Client: The target is a DUF2489 domain-containing protein from Leptonema illini, possibly just one domain of it. Its sequence is: MPLKSDLPPHEAQALARKRLVQTCHDMLDGRLTFLEGTIKICSLRFDLGIQERDPDIIVFVGIDSLTDYLPPGHTHHLWDSNALKRLQPEFEREEAWAREYGTPACENLIRRFSQETGESAGNSIS

The starting design is a helical minibinder: SYEEIIEELREIIARAFPMDEEDAREVARILHEIEGYKAAGVKDPAARRRVRELKKRLRRVVRRDREAQ

The predicted pose of the binder on its target:
């Protein structure tokens, strides 16, 4: 299967934006934690075709920078289970904090990118 | 200009994270620098060390504001 790098730039960008919107929905709906969703948003940001200082994305750069002292989920199998248990209060506190401060940015990103394919063709979002 | 960028980021940060103006400006400077290293894809040991230091400074500023509230 071709990677996104094999697509025309507009198609690769549209795919990244669609993935961003899905990630934001998963975070708001509770299917994905804000801590894990933040990591995914940060990994997508260079493919979105937006300014590096985007006002909604920078919120997640901040959340990531403040919370990345916690082991990301894909590394948990490498950690002692008692060590993870001791970190559980930190995971819960940072998740609650990240959800509180990240929710408005998630909502903005969904609004900005959900309609790029159909409704934006008529310049209705200008 | 750099100063216009930092002021814009400060306003965003102060809206998302309640803190006083000077601390929000410091957070804005820190995040701007961190984002610059990440955007450039710089991964050498010196750049990674600088990013770790910036994150330590960031946590210190945010903790200070949390305790003042």
């Amino acid at each position: 299967m071709p990677l996104k790098s094999d697509l025309p730039p507009h198609e690769a960008q549209a795919l990244a934006r669609k993935r961003l919107v899905q990630t934001c929905h998963d975070m708001l709906d509770g299917r994905l934690t804000f801590l894990e969703g933040t990591i995914k948003i940060c990994s997508l940001r260079f493919d979105l075709g937006i300014q590096e200082r985007d006002p909604d994305i920078i919120v997640f750069v901040g959340i990531d920078s403040l919370t990345d002292y916690l082991p990301p989920g894909h590394t948990h199998h490498l950690w002692d289970s008692n060590a993870l248990k001791r970190l559980q209060p930190e995971f819960e506190r940072e998740e609650a904090w990240a959800r509180e401060y990240g929710t408005p940015a998630c909502e903005n990103l969904i609004r900005r990118f959900s309609q790029e394919t159909g409704e934006s063709a008529g310049n209705s979002i200008s | 200009s750099y100063e216009e960028i930092i002021e814009e980021l400060r306003e965003i940060i102060a809206r998302a994270f309640p803190m006083d103006e000077e601390d929000a400006r410091e957070v804005a400077r820190i995040l701007h620098e961190i984002e610059g290293y990440k955007a450039a894809g710089v991964k050498d040991p010196a750049a990674r060390r600088r990013v770790r230091e910036l994150k330590k400074r960031l946590r210190r500023v945010v903790r200070r504001d949390r305790e003042a509230q």

Where does it sit?

Consultant: On a mostly helical surface of the target, combining hydrophobic residues such as Ile58, Leu66, Trp97 and Tyr101 with charged ones such as Arg45 and Asp68. All structures and binding effects here are computed, not measured.

Client: What does the first trial, K55V, do to the binder?

Consultant: It ranks worse than the start and has no reliable pose. Lys55, in the binder's third helix, lies against target Ser65 and forms a salt bridge with Asp68. Valine is short and uncharged, so losing that pairing is a plausible cause.

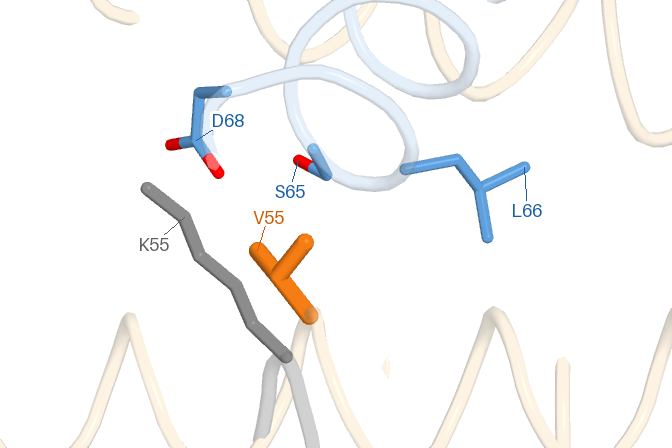
K55V overlaid on the earlier pose near target Ser65, Leu66 and Asp68, with the old side chain gray, the new one orange and the target's residues blue. Only one of the repeated predictions is pictured each time, with dashes for its possible hydrogen bonds; some don't hold up in repeat predictions, and the text doesn't count them.

Client: And L9I/A39P/K55Y?

Consultant: This is predicted to bind worse, with uncertain placement. Binder Leu9 touches target Ile58, while binder Ala39 only grazes target Phe46 and Glu52. Proline may disturb the second helix, and tyrosine gives up the Asp68 salt bridge, but their effects cannot be separated.

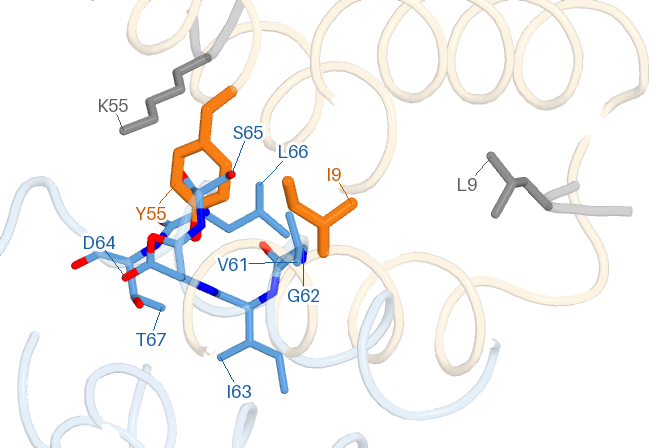
K55Y and L9I overlaid on the earlier pose, with target residues Val61 through Thr67.

Client: What about R66Y, in the third helix?

Consultant: The modelled interface improves greatly. Binder Arg66 rests on target Trp97, whereas the tyrosine reaches both Trp97 and Tyr101. Covering more of this aromatic patch probably helps. This becomes the best design so far.

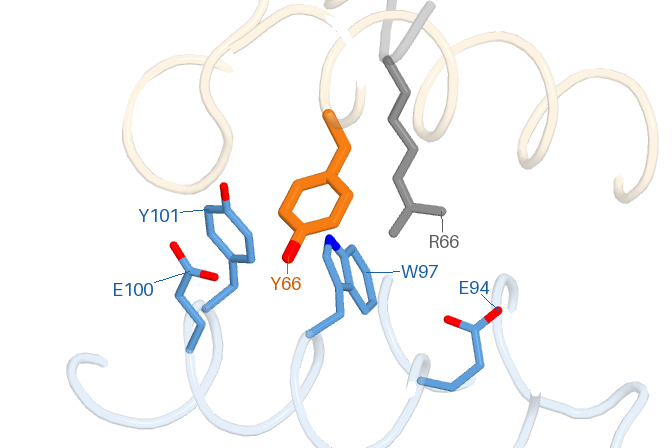
R66Y with target Glu94, Trp97, Glu100 and Tyr101.

Client: How does Y2F/I12E/L31M compare with that?

Consultant: It ranks far worse, and no dependable pose emerges. Binder Tyr2 has no lasting target contact, Ile12 sits on target Pro55 and Ile58, and binder Leu31 covers target Gly62. Putting glutamate against a hydrophobic patch is my main suspect, though it is not tested alone.

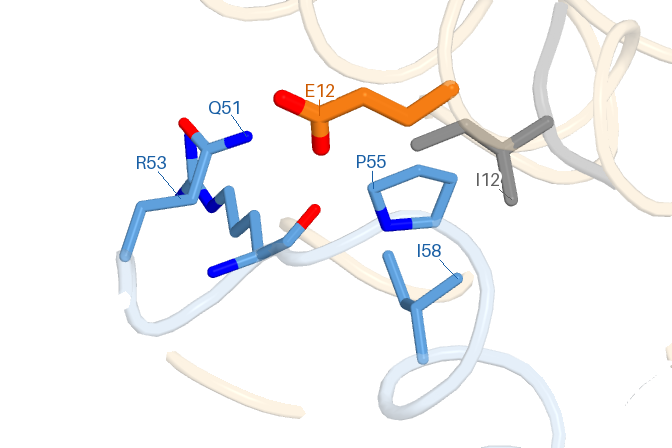
I12E with target Gln51, Arg53, Pro55 and Ile58.

Client: What happens with D65W?

Consultant: The modelled interface deteriorates sharply, leaving the pose unresolved. Binder Asp65, in the third helix, makes no consistent target contact, so no lost interaction explains this. The bulky tryptophan may crowd its neighbour, binder Tyr66.

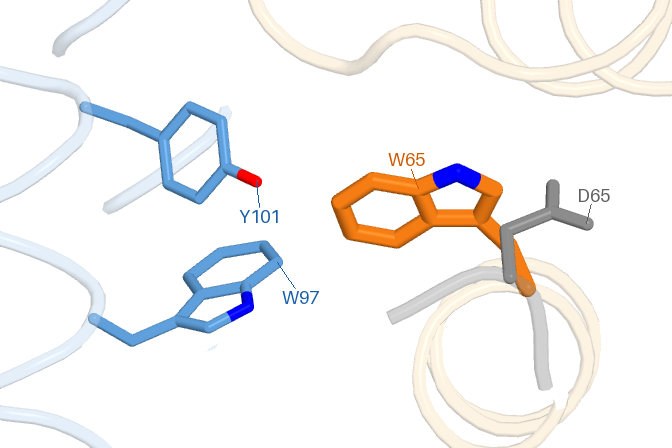
D65W with target Trp97 and Tyr101.

Client: And I5L, in the first helix?

Consultant: It is predicted to bind much worse. Both side chains touch target Arg53, but binder Glu8 and Leu9 stop packing against that arginine, and binder Ile12 leaves target Ile58. New contacts, from binder Glu35 to Ile58 and binder Lys55 to target Ser65, apparently do not compensate. The altered branching may change how the helix sits.

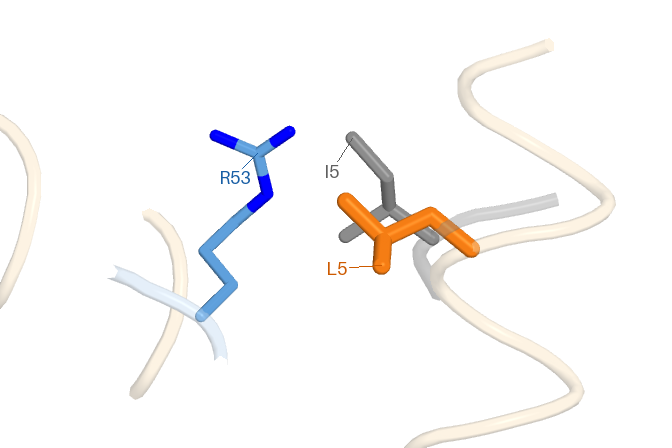
I5L beside target Arg53, with the old binder overlaid on the new pose.

Client: What does E35Y do?

Consultant: That one ranks far worse. Glu35, in the binder's second helix, forms a salt bridge with target Arg45 and touches Val61; tyrosine keeps only the Val61 contact. The pose shifts: binder Lys55 gains target Ser65, but binder Glu8 loses target Arg53 and binder Ile12 loses target Ile58. The charge pair seems to help hold the binder in place.

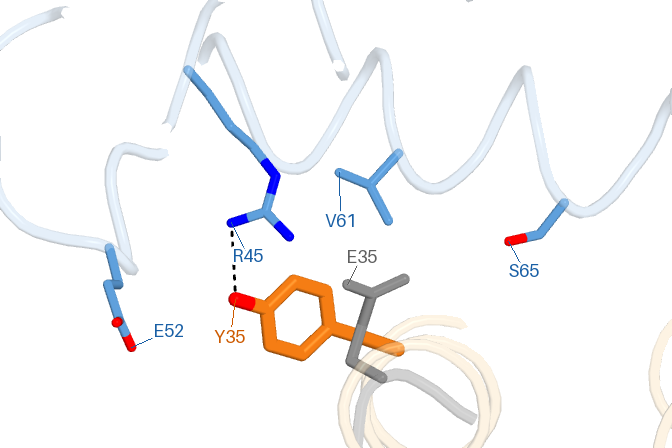
E35Y with target Arg45, Glu52, Val61 and Ser65.

Client: How about A16K?

Consultant: The design is predicted to bind better. Ala16, in the binder's first helix, scarcely reaches target Val59 and Tyr101. Lysine lays its hydrocarbon stem against target Pro55 and Val59 and forms a salt bridge with Asp56, apparently using space that alanine leaves empty. The best design so far now carries A16K/R66Y.

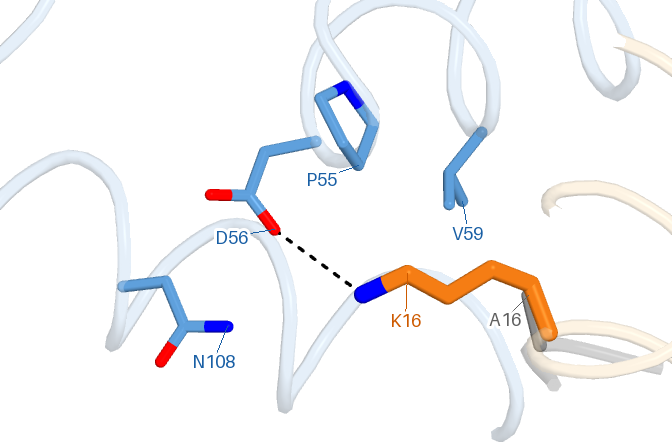
A16K with target Pro55, Asp56, Val59 and Asn108.

Client: And Y66F on that design?

Consultant: The modelled interface deteriorates greatly, with no trustworthy pose. Binder Tyr66 lies against target Trp97 and Tyr101, and phenylalanine differs only in lacking the hydroxyl. A ring alone is evidently not enough here, but the contacts do not show why.

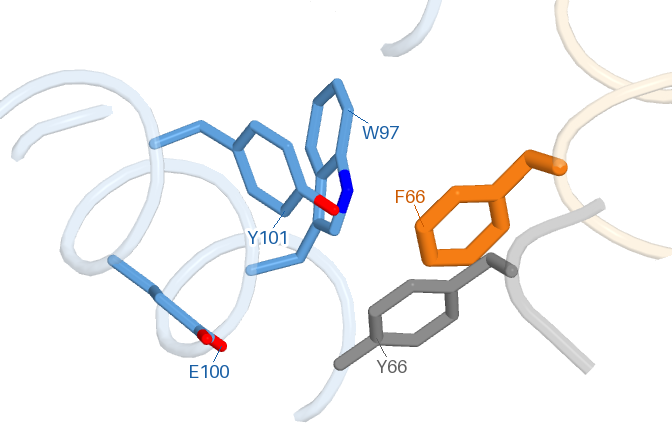
Y66F with target Trp97, Glu100 and Tyr101.

Client: What about E8H/L31F/I34L?

Consultant: It ranks far worse and cannot be placed with confidence. Binder Glu8 lies along target Arg53 and pairs with its charge, which histidine cannot match. Phenylalanine may also be too bulky where binder Leu31 meets target Gly62. Binder Ile34 merely brushes target Ser65. Any of these mutations could contribute.

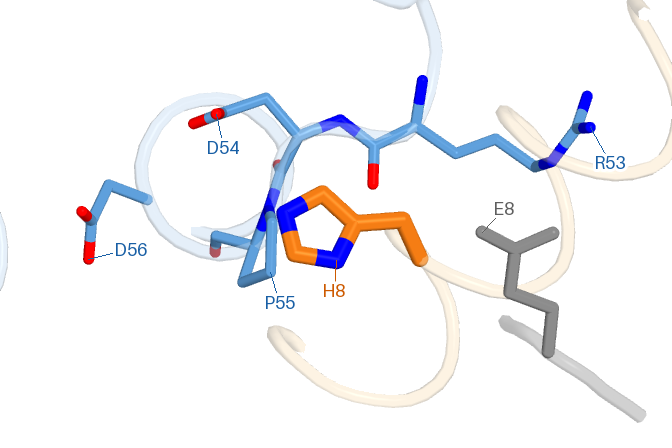
E8H overlaid on the earlier pose, with target Arg53, Asp54, Pro55 and Asp56.

Client: And E8Y/L31M/K38A?

Consultant: Predicted binding is much worse, again without a settled pose. The Arg53 salt bridge is given up and the side chain over target Gly62 changes. Alanine removes binder Lys38's possible repulsion with target Arg45, but also its salt bridge to Asp64. No single cause stands out.

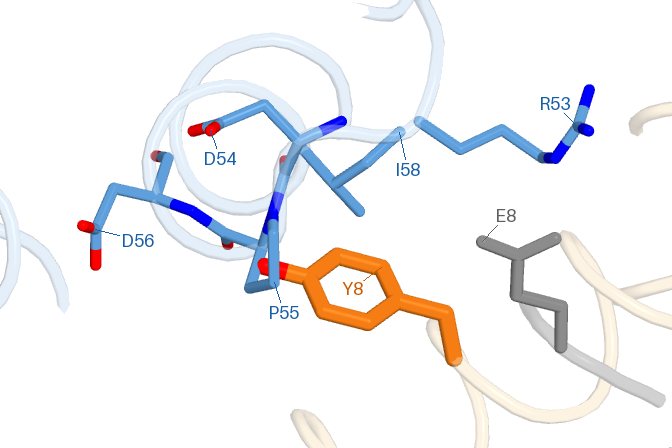
E8Y overlaid on the earlier pose, with target Arg53, Pro55 and Ile58 among the residues drawn.

Client: What does D65W do now that the binder has Lys16?

Consultant: It ranks far worse here too, with no reliable placement. Binder Asp65 still has no stable contact to lose, and Tyr66 is still next door, so crowding remains a possibility.

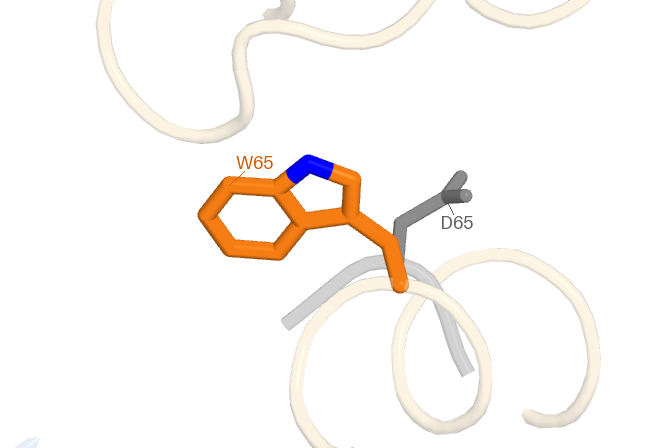
D65W, with no target residue near enough to be drawn.

Client: How does E8H/L9M/V62E fare?

Consultant: The modelled interface deteriorates severely, and the pose is uncertain. Binder Glu8 pairs with target Arg53, binder Leu9 touches Arg53 and Ile58, and binder Val62 meets target Leu66. Removing a salt bridge and putting a charge against leucine both look costly, though neither is isolated.

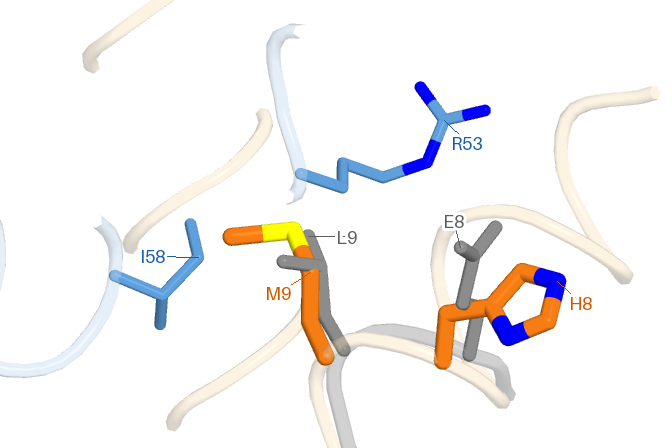
L9M and E8H overlaid on the earlier pose, with target Arg53 and Ile58.

Client: And L9F by itself?

Consultant: It is predicted to bind far worse, with no convincing pose. Binder Leu9 fits against target Arg53 and Ile58, where a rigid ring may be too large. Variants with isoleucine or methionine here also rank worse, though they carry other mutations.

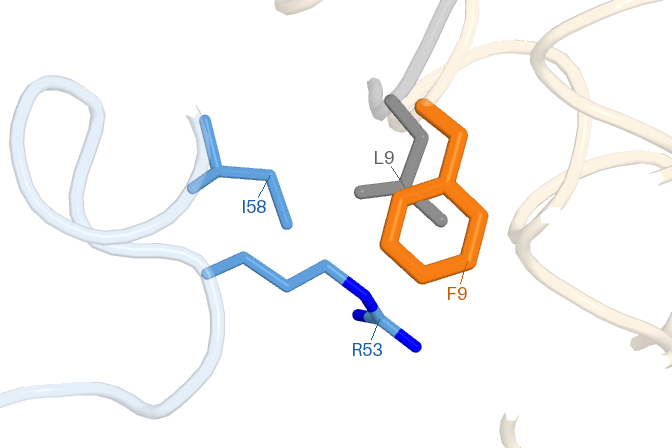
L9F with target Arg53 and Ile58.

Client: What about I5L/K16L/Y66R?

Consultant: This ranks far worse, and its placement is unreliable. It changes binder Ile5 beside target Arg53, removes the charge that pairs Lys16 with target Asp56, and takes the ring off target Trp97 and Tyr101. Because it repeats I5L and undoes both earlier gains, the blame cannot be apportioned.

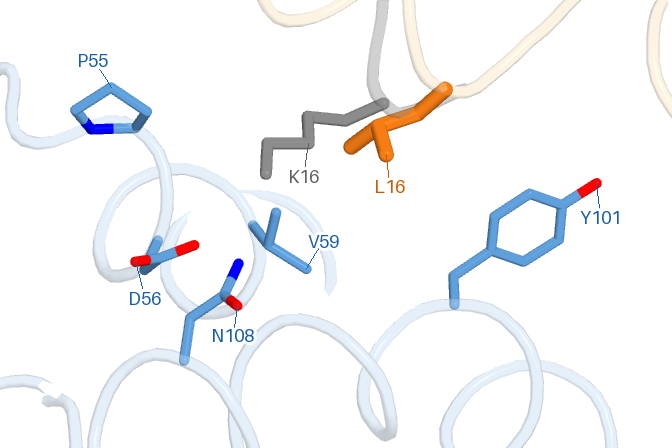
K16L overlaid on the earlier pose, with target Pro55, Asp56, Val59, Tyr101 and Asn108.

Client: And E35H/K55R/R59M?

Consultant: The modelled interface deteriorates markedly, leaving no clear pose. Binder Glu35 pairs with target Arg45, binder Lys55 pairs with target Asp68, and binder Arg59 lies against target Leu66 and Tyr69. Arginine at 55 keeps the charge, so losing the Glu35 salt bridge is a likelier culprit, but that is unproven.

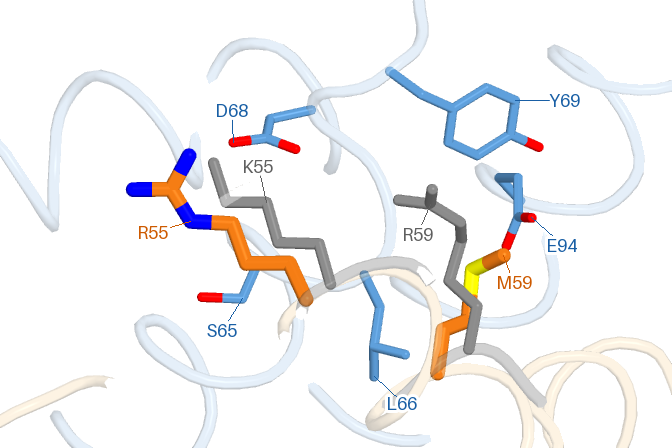
R59M and K55R overlaid on the earlier pose, with target Ser65, Leu66, Asp68, Tyr69 and Glu94.

Client: What does R63M/D65W/Y66R do?

Consultant: It ranks better and becomes the best design so far. Binder Arg63 pairs with target Glu94 but sits near the like-charged Arg93; methionine instead meets target Leu66. Binder Trp65 takes over the contacts with target Trp97 and Tyr101, while the restored Arg66 touches target Leu66 and Trp97 and forms a salt bridge with Glu94.

The pose shifts too. Binder Leu9 trades target Ile58 for Glu52, and binder Phe17 trades target Trp97 for Ile58. Binder Lys16 loses target Asp56 but gains a backbone hydrogen bond to Tyr101.

Since D65W ranks far worse beside Tyr66, I infer that the two rings may compete for one patch. The methionine could matter as well, so the credit belongs to the combination.

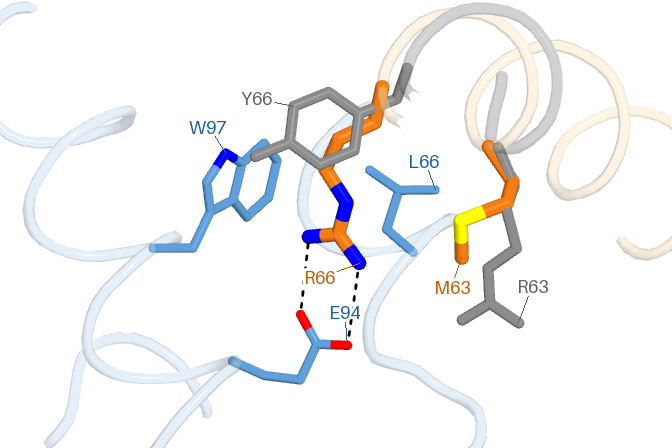
Y66R and R63M with target Leu66, Glu94 and Trp97, the old binder overlaid on the new pose.

Client: Which design is best overall?

Consultant: That one, which differs from the start by A16K/R63M/D65W. It ranks far better than the start, and its interface is predicted with confidence: SYEEIIEELREIIARKFPMDEEDAREVARILHEIEGYKAAGVKDPAARRRVRELKKRLRRVVMRWREAQ

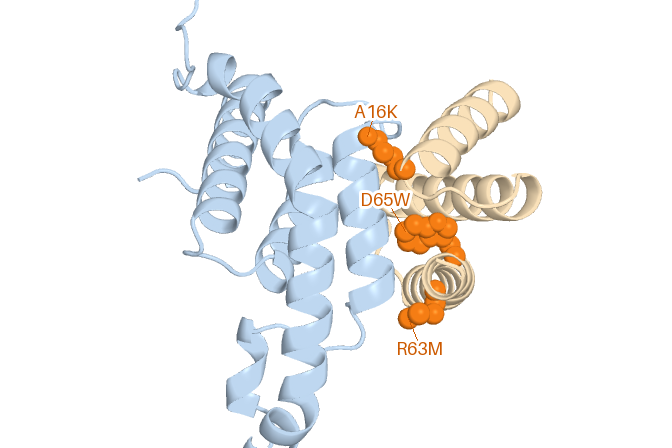
The whole final complex, with the target pale blue, the binder pale orange and the side chains that differ from the start as orange spheres.

Client: So what does this target want from a binder?

Consultant: The predictions favor covering target Trp97 and Tyr101 with tyrosine at binder position 66, or with tryptophan at 65 supported by Met63 and Arg66. They favor hydrophobic side chains at binder positions 62 and 63 against target Leu66. Along the first helix, they favor Ile5, Leu9 and Ile12 around target Arg53, Pro55 and Ile58, with Lys16 reaching target Val59 and the loop's Phe17 beside it. Acidic residues at binder positions 8 and 35 suit target Arg53 and Arg45, although only position 35 is tested alone.

The predictions argue against dropping those salt bridges, leucine at 5, phenylalanine at 9 or 66, valine at 55, and tryptophan at 65 beside Tyr66. More tentatively, they disfavor replacing binder Leu31 or placing acidic residues at 12 and 62.